# Antibody substitutions against a ubiquitin-like domain

An aspartate set in a loop, directly after a phenylalanine, marks this site on a ubiquitin-like domain-containing protein from Microbotryomycetes. The site also takes in an acidic loop, neighboring strands and the end of a helix. The binder is an antibody Fv. Every structure and binding effect described here is computed, and nothing is measured.

Target sequence: MSEERQEVPEVKPQAEHVSLKIAGQGFPDLMIKVKKTTKLQKMMAAYCERAGKSLSEVRFMFDGVKLRGDQNVASLDIDDDEEEVMIEVASEAVGGSSL

Starting design: VH: QVQLVQSGAEVKKPGASVKVSCKASGYFFTRHRINWMRQAPGQGLEWMGWIYPLDGATTYADKFQGRVTFTLDTSISTAYMELSRLRSDDTAVYYCARSLKGMTNGVFKYWGQGTLVTVSS VL: DVVMTQSPLSLPVTLGQPASISCRSSQSLVYSSPITFLHWYLQKPGQSPQLLIYLVSNRRHGVPDRFSGSGSGTDFTLKISRVEAEDVGVYYCMQSLQGPYTFGQGTKLEIK

A model of the two together, with the target as the first chain:
Amino acid sequence: MSEERQEVPEVKPQAEHVSLKIAGQGFPDLMIKVKKTTKLQKMMAAYCERAGKSLSEVRFMFDGVKLRGDQNVASLDIDDDEEEVMIEVASEAVGGSSL
Amino acid sequence: QVQLVQSGAEVKKPGASVKVSCKASGYFFTRHRINWMRQAPGQGLEWMGWIYPLDGATTYADKFQGRVTFTLDTSISTAYMELSRLRSDDTAVYYCARSLKGMTNGVFKYWGQGTLVTVSS
Amino acid sequence: DVVMTQSPLSLPVTLGQPASISCRSSQSLVYSSPITFLHWYLQKPGQSPQLLIYLVSNRRHGVPDRFSGSGSGTDFTLKISRVEAEDVGVYYCMQSLQGPYTFGQGTKLEIK
Repeated sequence: MSEERQEVPEVKPQAEHVSLKIAGQGFPDLMIKVKKTTKLQKMMAAYCERAGKSLSEVRFMFDGVKLRGDQNVASLDIDDDEEEVMIEVASEAVGGSSL
Repeated sequence: QVQLVQSGAEVKKPGASVKVSCKASGYFFTRHRINWMRQAPGQGLEWMGWIYPLDGATTYADKFQGRVTFTLDTSISTAYMELSRLRSDDTAVYYCARSLKGMTNGVFKYWGQGTLVTVSS
Repeated sequence: DVVMTQSPLSLPVTLGQPASISCRSSQSLVYSSPITFLHWYLQKPGQSPQLLIYLVSNRRHGVPDRFSGSGSGTDFTLKISRVEAEDVGVYYCMQSLQGPYTFGQGTKLEIK
């Protein structure tokens, strides 16, 4: 029953932090170092503050899926030895203006 | 540790088919694409396509369209590549590789050990 | 199809000396500035290829810092600052901007 189960591998403790490289066309590149237990909303807020953007005008994408602020970094399922992960930032579909 | 273990070498006659297996371990099988490459003796690498175990989606390089099929058995974390109507110029080492995720899903981080397929009369 | 052209195809190098391998693409590999889908692999004798560098300049974890990648647009370079015996093998550049993904012809690095 569990041979094909999607379970987190039994692995040694990973690095406590990972670097998130946020990049996208028309957006500044920023590197943000976070703990794997960190909620993504912290990364999103830090990016927007440093890039001079509001949260309502951008979206963050990974594996073709829009990220939610209530996810944590560990939910990205990154290899244990990856120290850097690329996250795409783009204009929010409603035009990137204040809503 | 991530590991990809391929099936053993095969000898085939022209016109036959071959099916190479690639058993994955050490990661969530459905969360990364599996790419297939081949390398003729003494030659460079050639990409054949990918399969995404999450949804079964495939892409085949045009050169192989109509002759190659990628399939899965997720119950045993295994991907398969089947190449039909074999010709002598299909003699090569065939590799499976697991990609990174996201925008880097075309980057092949882990490779199987390779499977030699020899097509001869 | 995007054609990837490497030079030189054969690269004899003295131990401890630098080496440089060029890769040129027939089309720009820029997805969006600055994201460029150019990667480097090493195939040591009798082994499967292994990832060295992705997205032009990012080293895979565990790859020594004597390896560096650079370039932009259509012209890319892999440099080894001091060649060691373990660096022997065939180096391939690869693009993943559009299908079919394509490799360069390979550059065979040998110790002379």

H: and L: mark residues of the antibody's heavy and light chains, and residues without a prefix belong to the target. Numbering runs sequentially along each chain and follows no antibody scheme. Each variant is made from, and compared with, the working design, meaning the best so far.

1. Q: What does H:K101Q, in CDR-H3, do to the starting design? A: It brings a predicted loss. The lysine lies against F62 and the loop aspartate D63, forms a salt bridge with D63 and donates a hydrogen bond to the L76 backbone. The glutamine variant cannot be placed reliably on the target. Glutamine is shorter and neutral, so the missing salt bridge is a likely cause. The lysine stays.

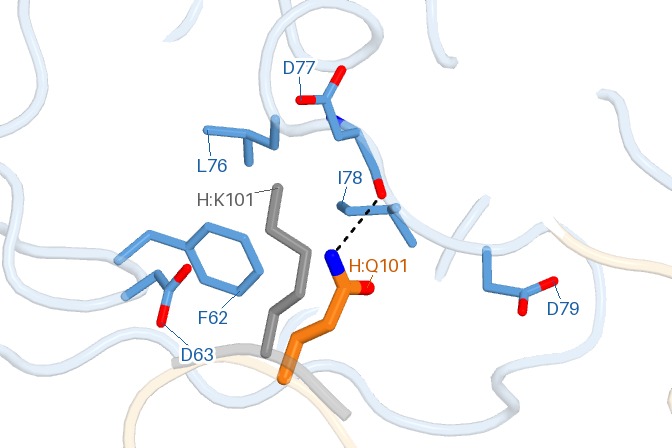
H:K101Q is shown with the old side chain in gray, the new one in orange, and target residues F62, D63, L76, D77, I78 and D79 in blue. The close-ups each come from a single predicted structure, whose polar contacts are dashed; the description keeps to bonds found in a majority of the models.

2. Q: How does H:Y110K, at the end of CDR-H3, compare? A: It ranks lower and is set aside. The tyrosine only grazes D79 and D81, and with lysine the binding geometry is uncertain. Such light contacts do not explain the loss, though the ring may help support the antibody's own loop. A positive charge near acidic residues is no guarantee of a predicted gain.

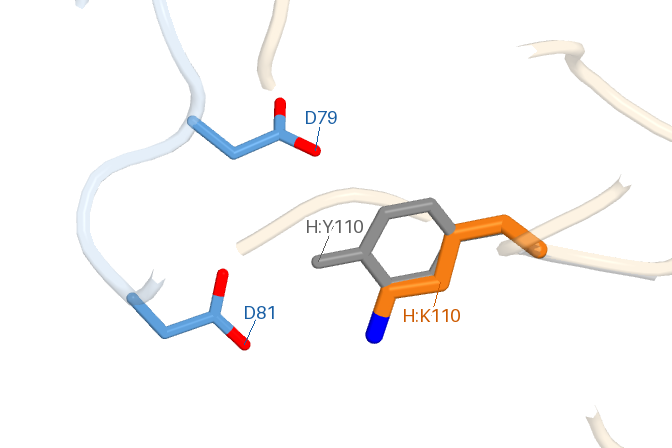
H:Y110K is overlaid on the earlier design's pose, beside target residues D79 and D81.

3. Q: What follows from H:G102F in CDR-H3? A: The substitution is computed to be unfavorable. The glycine backbone forms a hydrogen bond with D63, whereas the phenylalanine variant has no dependable modelled arrangement. A backbone this close to the target may leave little room for a ring, so the working design keeps its glycine.

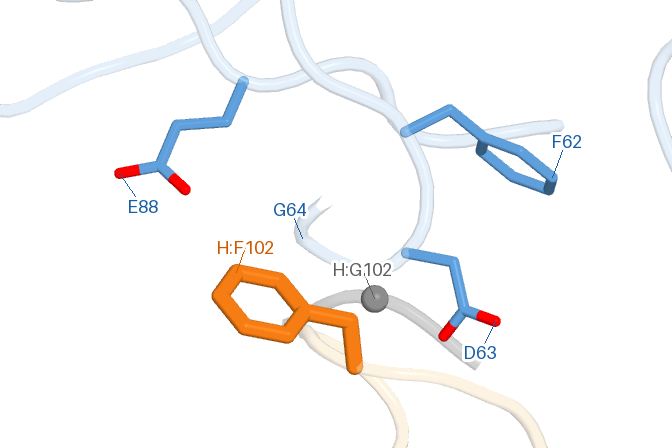
H:G102F appears with target residues F62, D63, G64 and E88.

4. Q: Where does H:R31L, in CDR-H1, rank? A: It ranks higher and becomes the working design. Arginine touches D77 and forms a salt bridge with it; leucine keeps the contact without the charge pairing. The antibody also shifts on the target. H:H32 gains a hydrogen bond to D77, H:Y52 meets D63 and H:K101 settles against L76, while L:S32 leaves Q25. These new contacts plausibly outweigh the lost salt bridge.

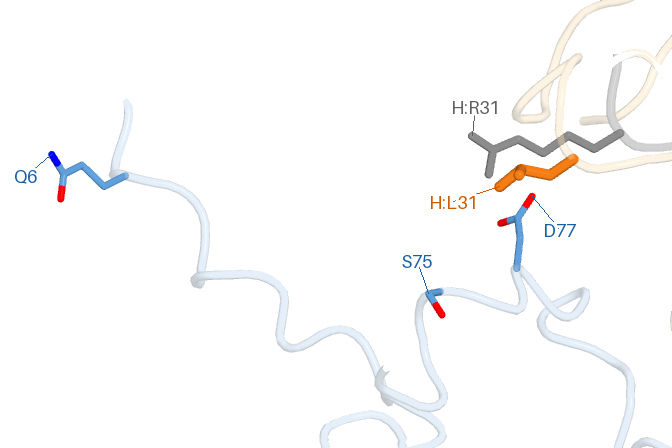
H:R31L is drawn with target residues Q6, S75 and D77.

5. Q: With H:R31L in place, what is the effect of L:I35F in CDR-L1? A: The result is a large predicted loss. Isoleucine rests against K21 and M86 on the target's strands, where it suits the nonpolar parts of both side chains. No trustworthy pose emerges with phenylalanine, whose larger, rigid ring may not fit this space. Isoleucine is retained.

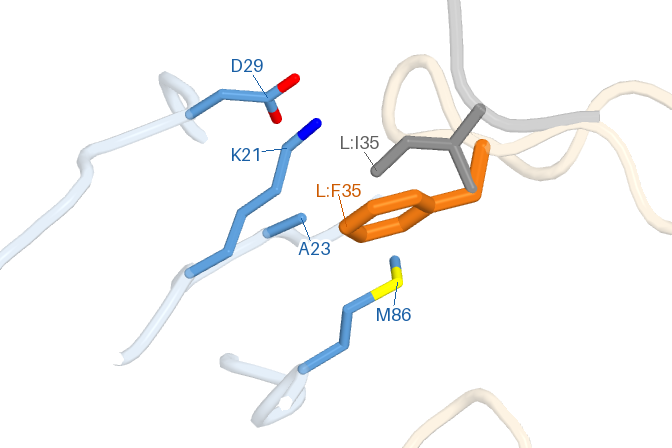
L:I35F is superimposed on the earlier design's pose, with target residues K21, A23, D29 and M86.

6. Q: How does the design respond to H:G102A in CDR-H3? A: It ranks far lower, and glycine remains. The working design still has the backbone hydrogen bond to D63, but the alanine variant's position is unresolved. Since a methyl group and a phenyl-bearing side chain both rank below glycine, this position probably needs either glycine's small size or the backbone angles it allows.

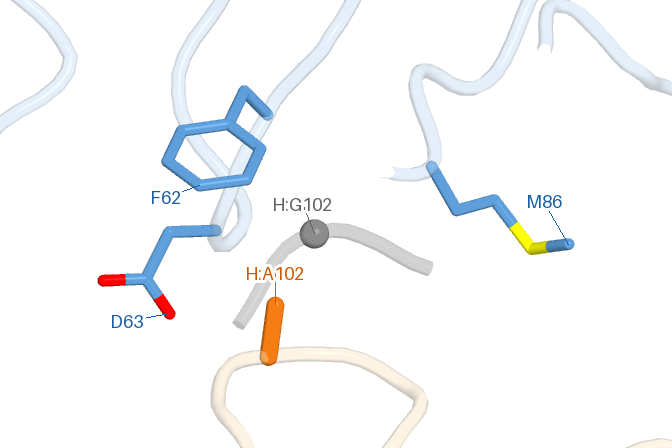
H:G102A is shown near target residues F62, D63 and M86.

7. Q: What is expected of L:Y31N in CDR-L1? A: It is predicted to be very harmful. Tyrosine lies along G24 and Q25, with a backbone hydrogen bond to Q25 and a further hydrogen bond to E88. The asparagine variant gives no reliable complex and is dropped. Asparagine can form hydrogen bonds, but it probably lacks the reach and flat surface needed to span these residues.

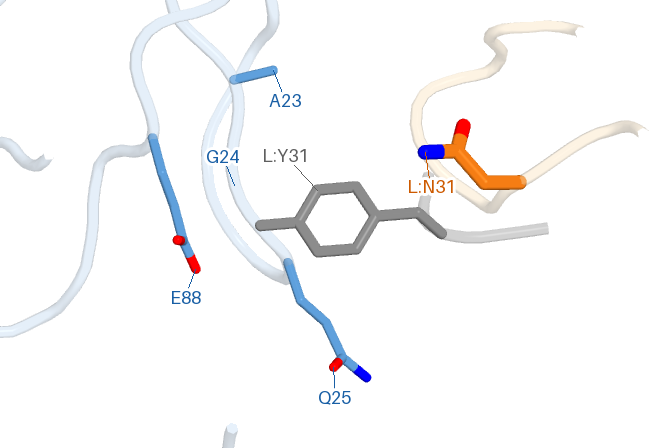
L:Y31N appears beside target residues A23, G24, Q25 and E88.

8. Q: How does H:L100P, in CDR-H3, fare? A: It is computed to be strongly unfavorable, so leucine stays. Leucine leans on E82, and the proline variant cannot be positioned with confidence. Proline restricts the backbone and removes its amide hydrogen. Besides giving up the leucine contact, it may distort the stretch that presents H:K101 and H:G102 to D63.

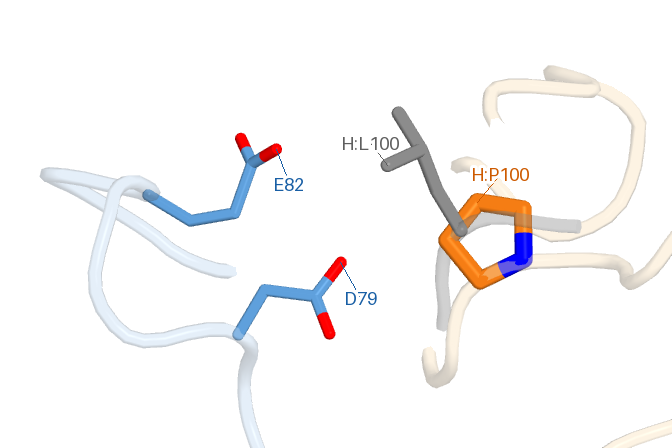
H:L100P is laid over the earlier design's pose, with target residues D79 and E82.

9. Q: What happens with L:H61R in CDR-L2? A: It is predicted to be harmless, ranking about level with the working design. Histidine and arginine both touch D81. Arginine forms no modelled salt bridge there, which may be why its charge adds nothing evident. The working design keeps histidine.

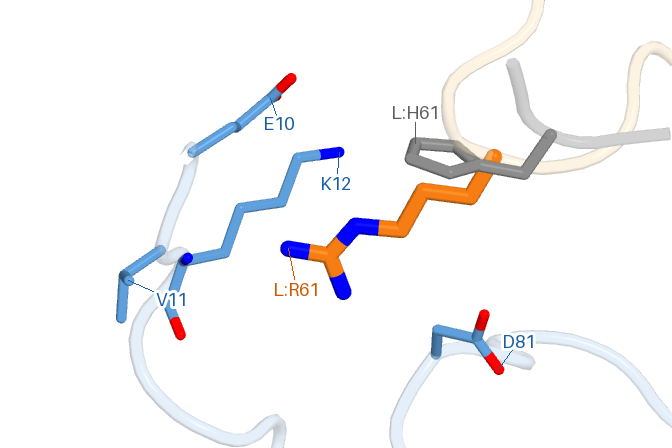
L:H61R is drawn with target residues E10, V11, K12 and D81.

10. Q: Where does L:Y31Q, in CDR-L1, place? A: It ranks far lower and is not carried forward. Tyrosine links G24 and Q25 with E88, while the glutamine variant's contacts cannot be established. Glutamine is longer than asparagine, yet neither amide replaces tyrosine. This suggests a need for the aromatic ring, the hydroxyl it positions, or both.

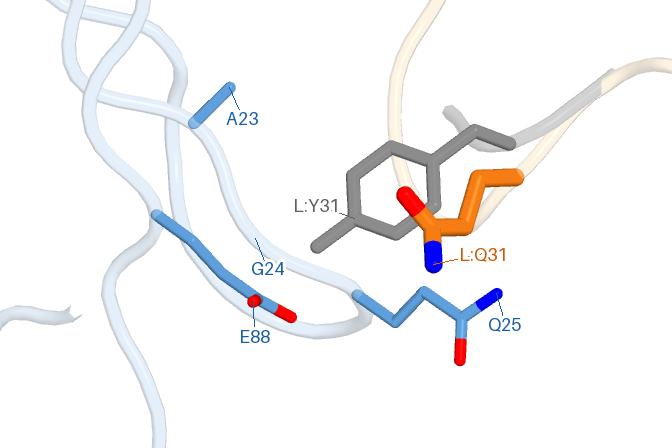
L:Y31Q is overlaid on the earlier design's pose, near target residues A23, G24, Q25 and E88.

11. Q: What comes of H:K101N in CDR-H3? A: A large predicted loss follows, and lysine is kept. In the working design it contacts F62, D63 and L76, with its salt bridge to D63 and hydrogen bond to the L76 backbone intact. Asparagine leaves the pose in doubt. Both neutral amides rank lower here, which points to a need for a positive charge on a long side chain.

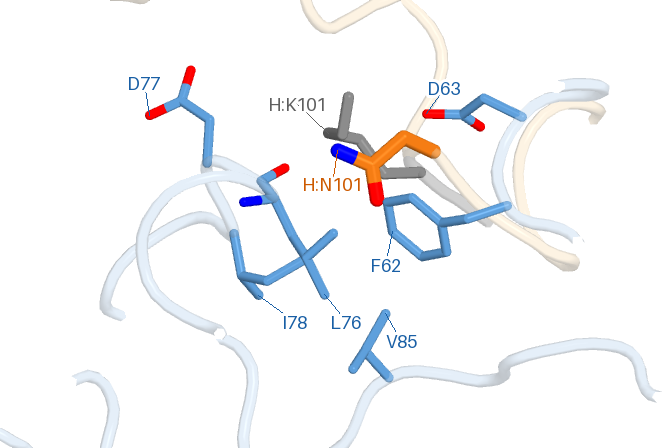
H:K101N is set on the earlier design's pose, among target residues F62, D63, L76, D77, I78 and V85.

12. Q: What does H:F28T do in CDR-H1? A: It yields a predicted gain and joins H:R31L in the working design. Phenylalanine touches E7, V8, P9 and D77 in the starting design, but by this stage it rests only on D77. The smaller, polar threonine hardly reaches that residue. The contacts do not explain the gain, although a large hydrophobic ring may be poorly suited to this acidic edge.

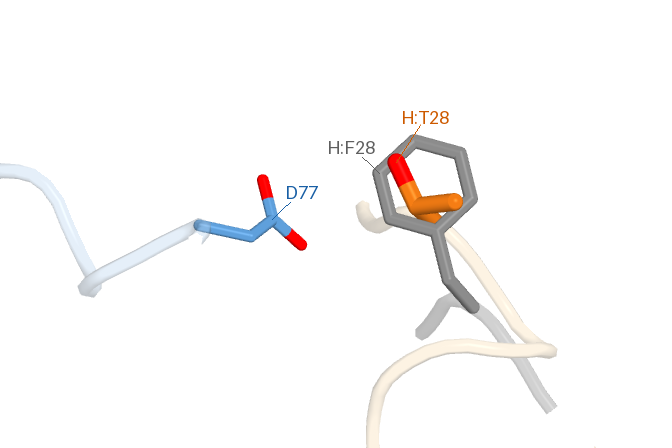
H:F28T is shown with target residue D77.

13. Q: How does H:M103V, in CDR-H3, affect the design? A: It is predicted to be severely harmful. Methionine stretches across M86, I87 and E88, and its backbone forms a hydrogen bond with the M86 backbone. No convincing placement is found with valine. Being shorter and branched close to the backbone, valine probably covers less of this strand and may disturb the pairing. Methionine remains.

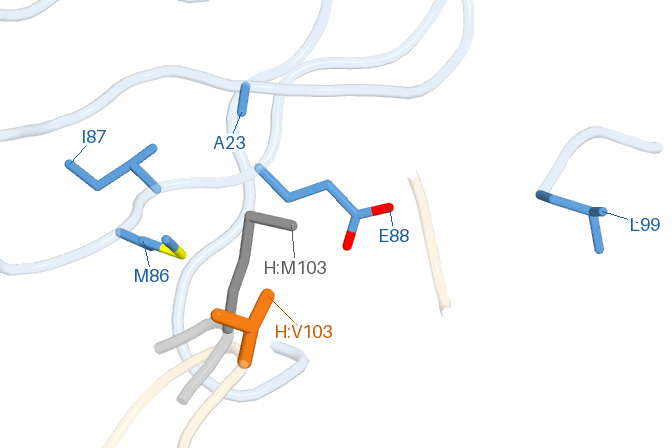
H:M103V appears with target residues including A23, M86, I87 and E88.

14. Q: What is the effect of L:H61S in CDR-L2? A: It is computed to be neutral, and histidine stays. Serine touches D81 just as histidine does. With histidine, arginine and serine ranking about alike, this contact seems to depend little on size or positive charge.

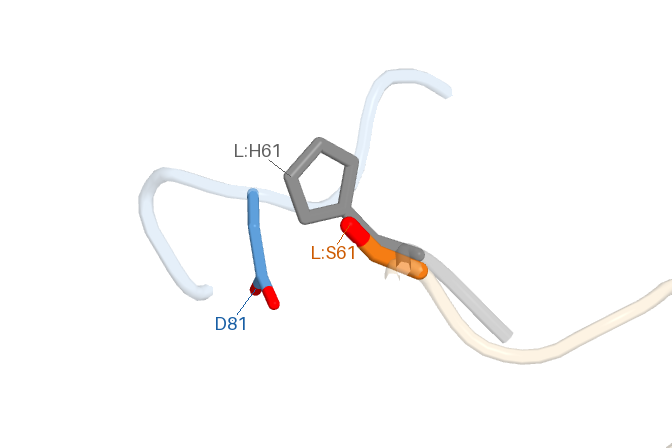
L:H61S is drawn beside target residue D81.

15. Q: How does H:Y52F, in CDR-H2, compare? A: It is predicted to be helpful and is carried forward. Both rings sit against D63, and the substitution removes only the hydroxyl. The unchanged contact does not account for the gain. One possibility is that the hydroxyl, which makes no modelled hydrogen bond to the target, is costly to shield from water.

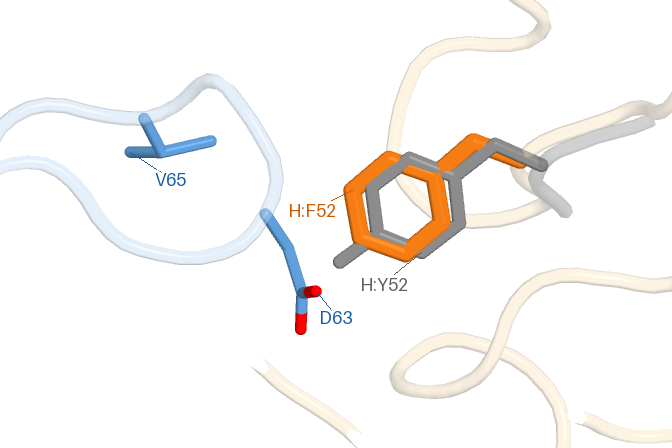
H:Y52F is shown with target residues D63 and V65.

The best design overall combines H:R31L, H:F28T and H:Y52F. It ranks far higher than the starting design, and its interface is predicted with confidence.

Final design: VH: QVQLVQSGAEVKKPGASVKVSCKASGYTFTLHRINWMRQAPGQGLEWMGWIFPLDGATTYADKFQGRVTFTLDTSISTAYMELSRLRSDDTAVYYCARSLKGMTNGVFKYWGQGTLVTVSS VL: DVVMTQSPLSLPVTLGQPASISCRSSQSLVYSSPITFLHWYLQKPGQSPQLLIYLVSNRRHGVPDRFSGSGSGTDFTLKISRVEAEDVGVYYCMQSLQGPYTFGQGTKLEIK

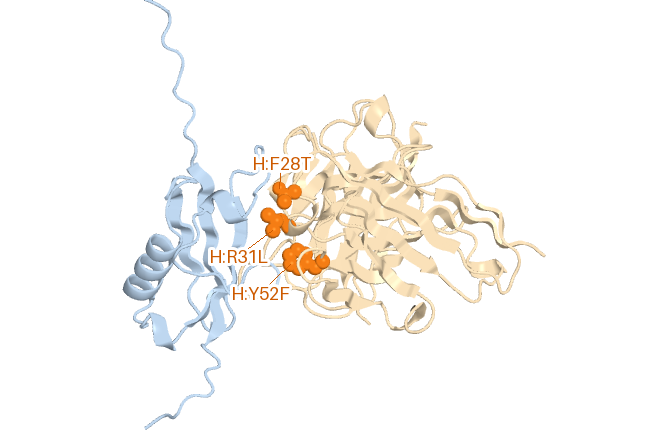
The whole final complex is shown with the target in pale blue, the binder in pale orange and the side chains that differ from the start as orange spheres.

Against this target, the predictions favor an interface built around CDR-H3. They call for a long, positive lysine at H:101 to pair with D63, glycine at H:102 to bring the backbone close, leucine at H:100 against E82, and flexible methionine at H:103 along the strand from M86 to E88. In the final model, H:N105 also forms a hydrogen bond with D63. The acidic loop is met by H:H32 at D77, H:R98 at D79, L:Y54 at E82, and H:K109 at D79, D81 and E82, though no variant tests these supporting positions.

Around that core, the predictions prefer tyrosine at L:31, aliphatic isoleucine at L:35, leucine at H:31, small threonine at H:28 and phenylalanine at H:52, while L:61 tolerates each side chain tried. They argue against neutral amides at H:101 or L:31, a side chain at H:102, proline at H:100, valine at H:103 and phenylalanine at L:35. Although the site is acidic, positive charge is favored only in particular places: it ranks higher at H:101, makes no evident difference at L:61, and ranks lower at H:31 and H:110.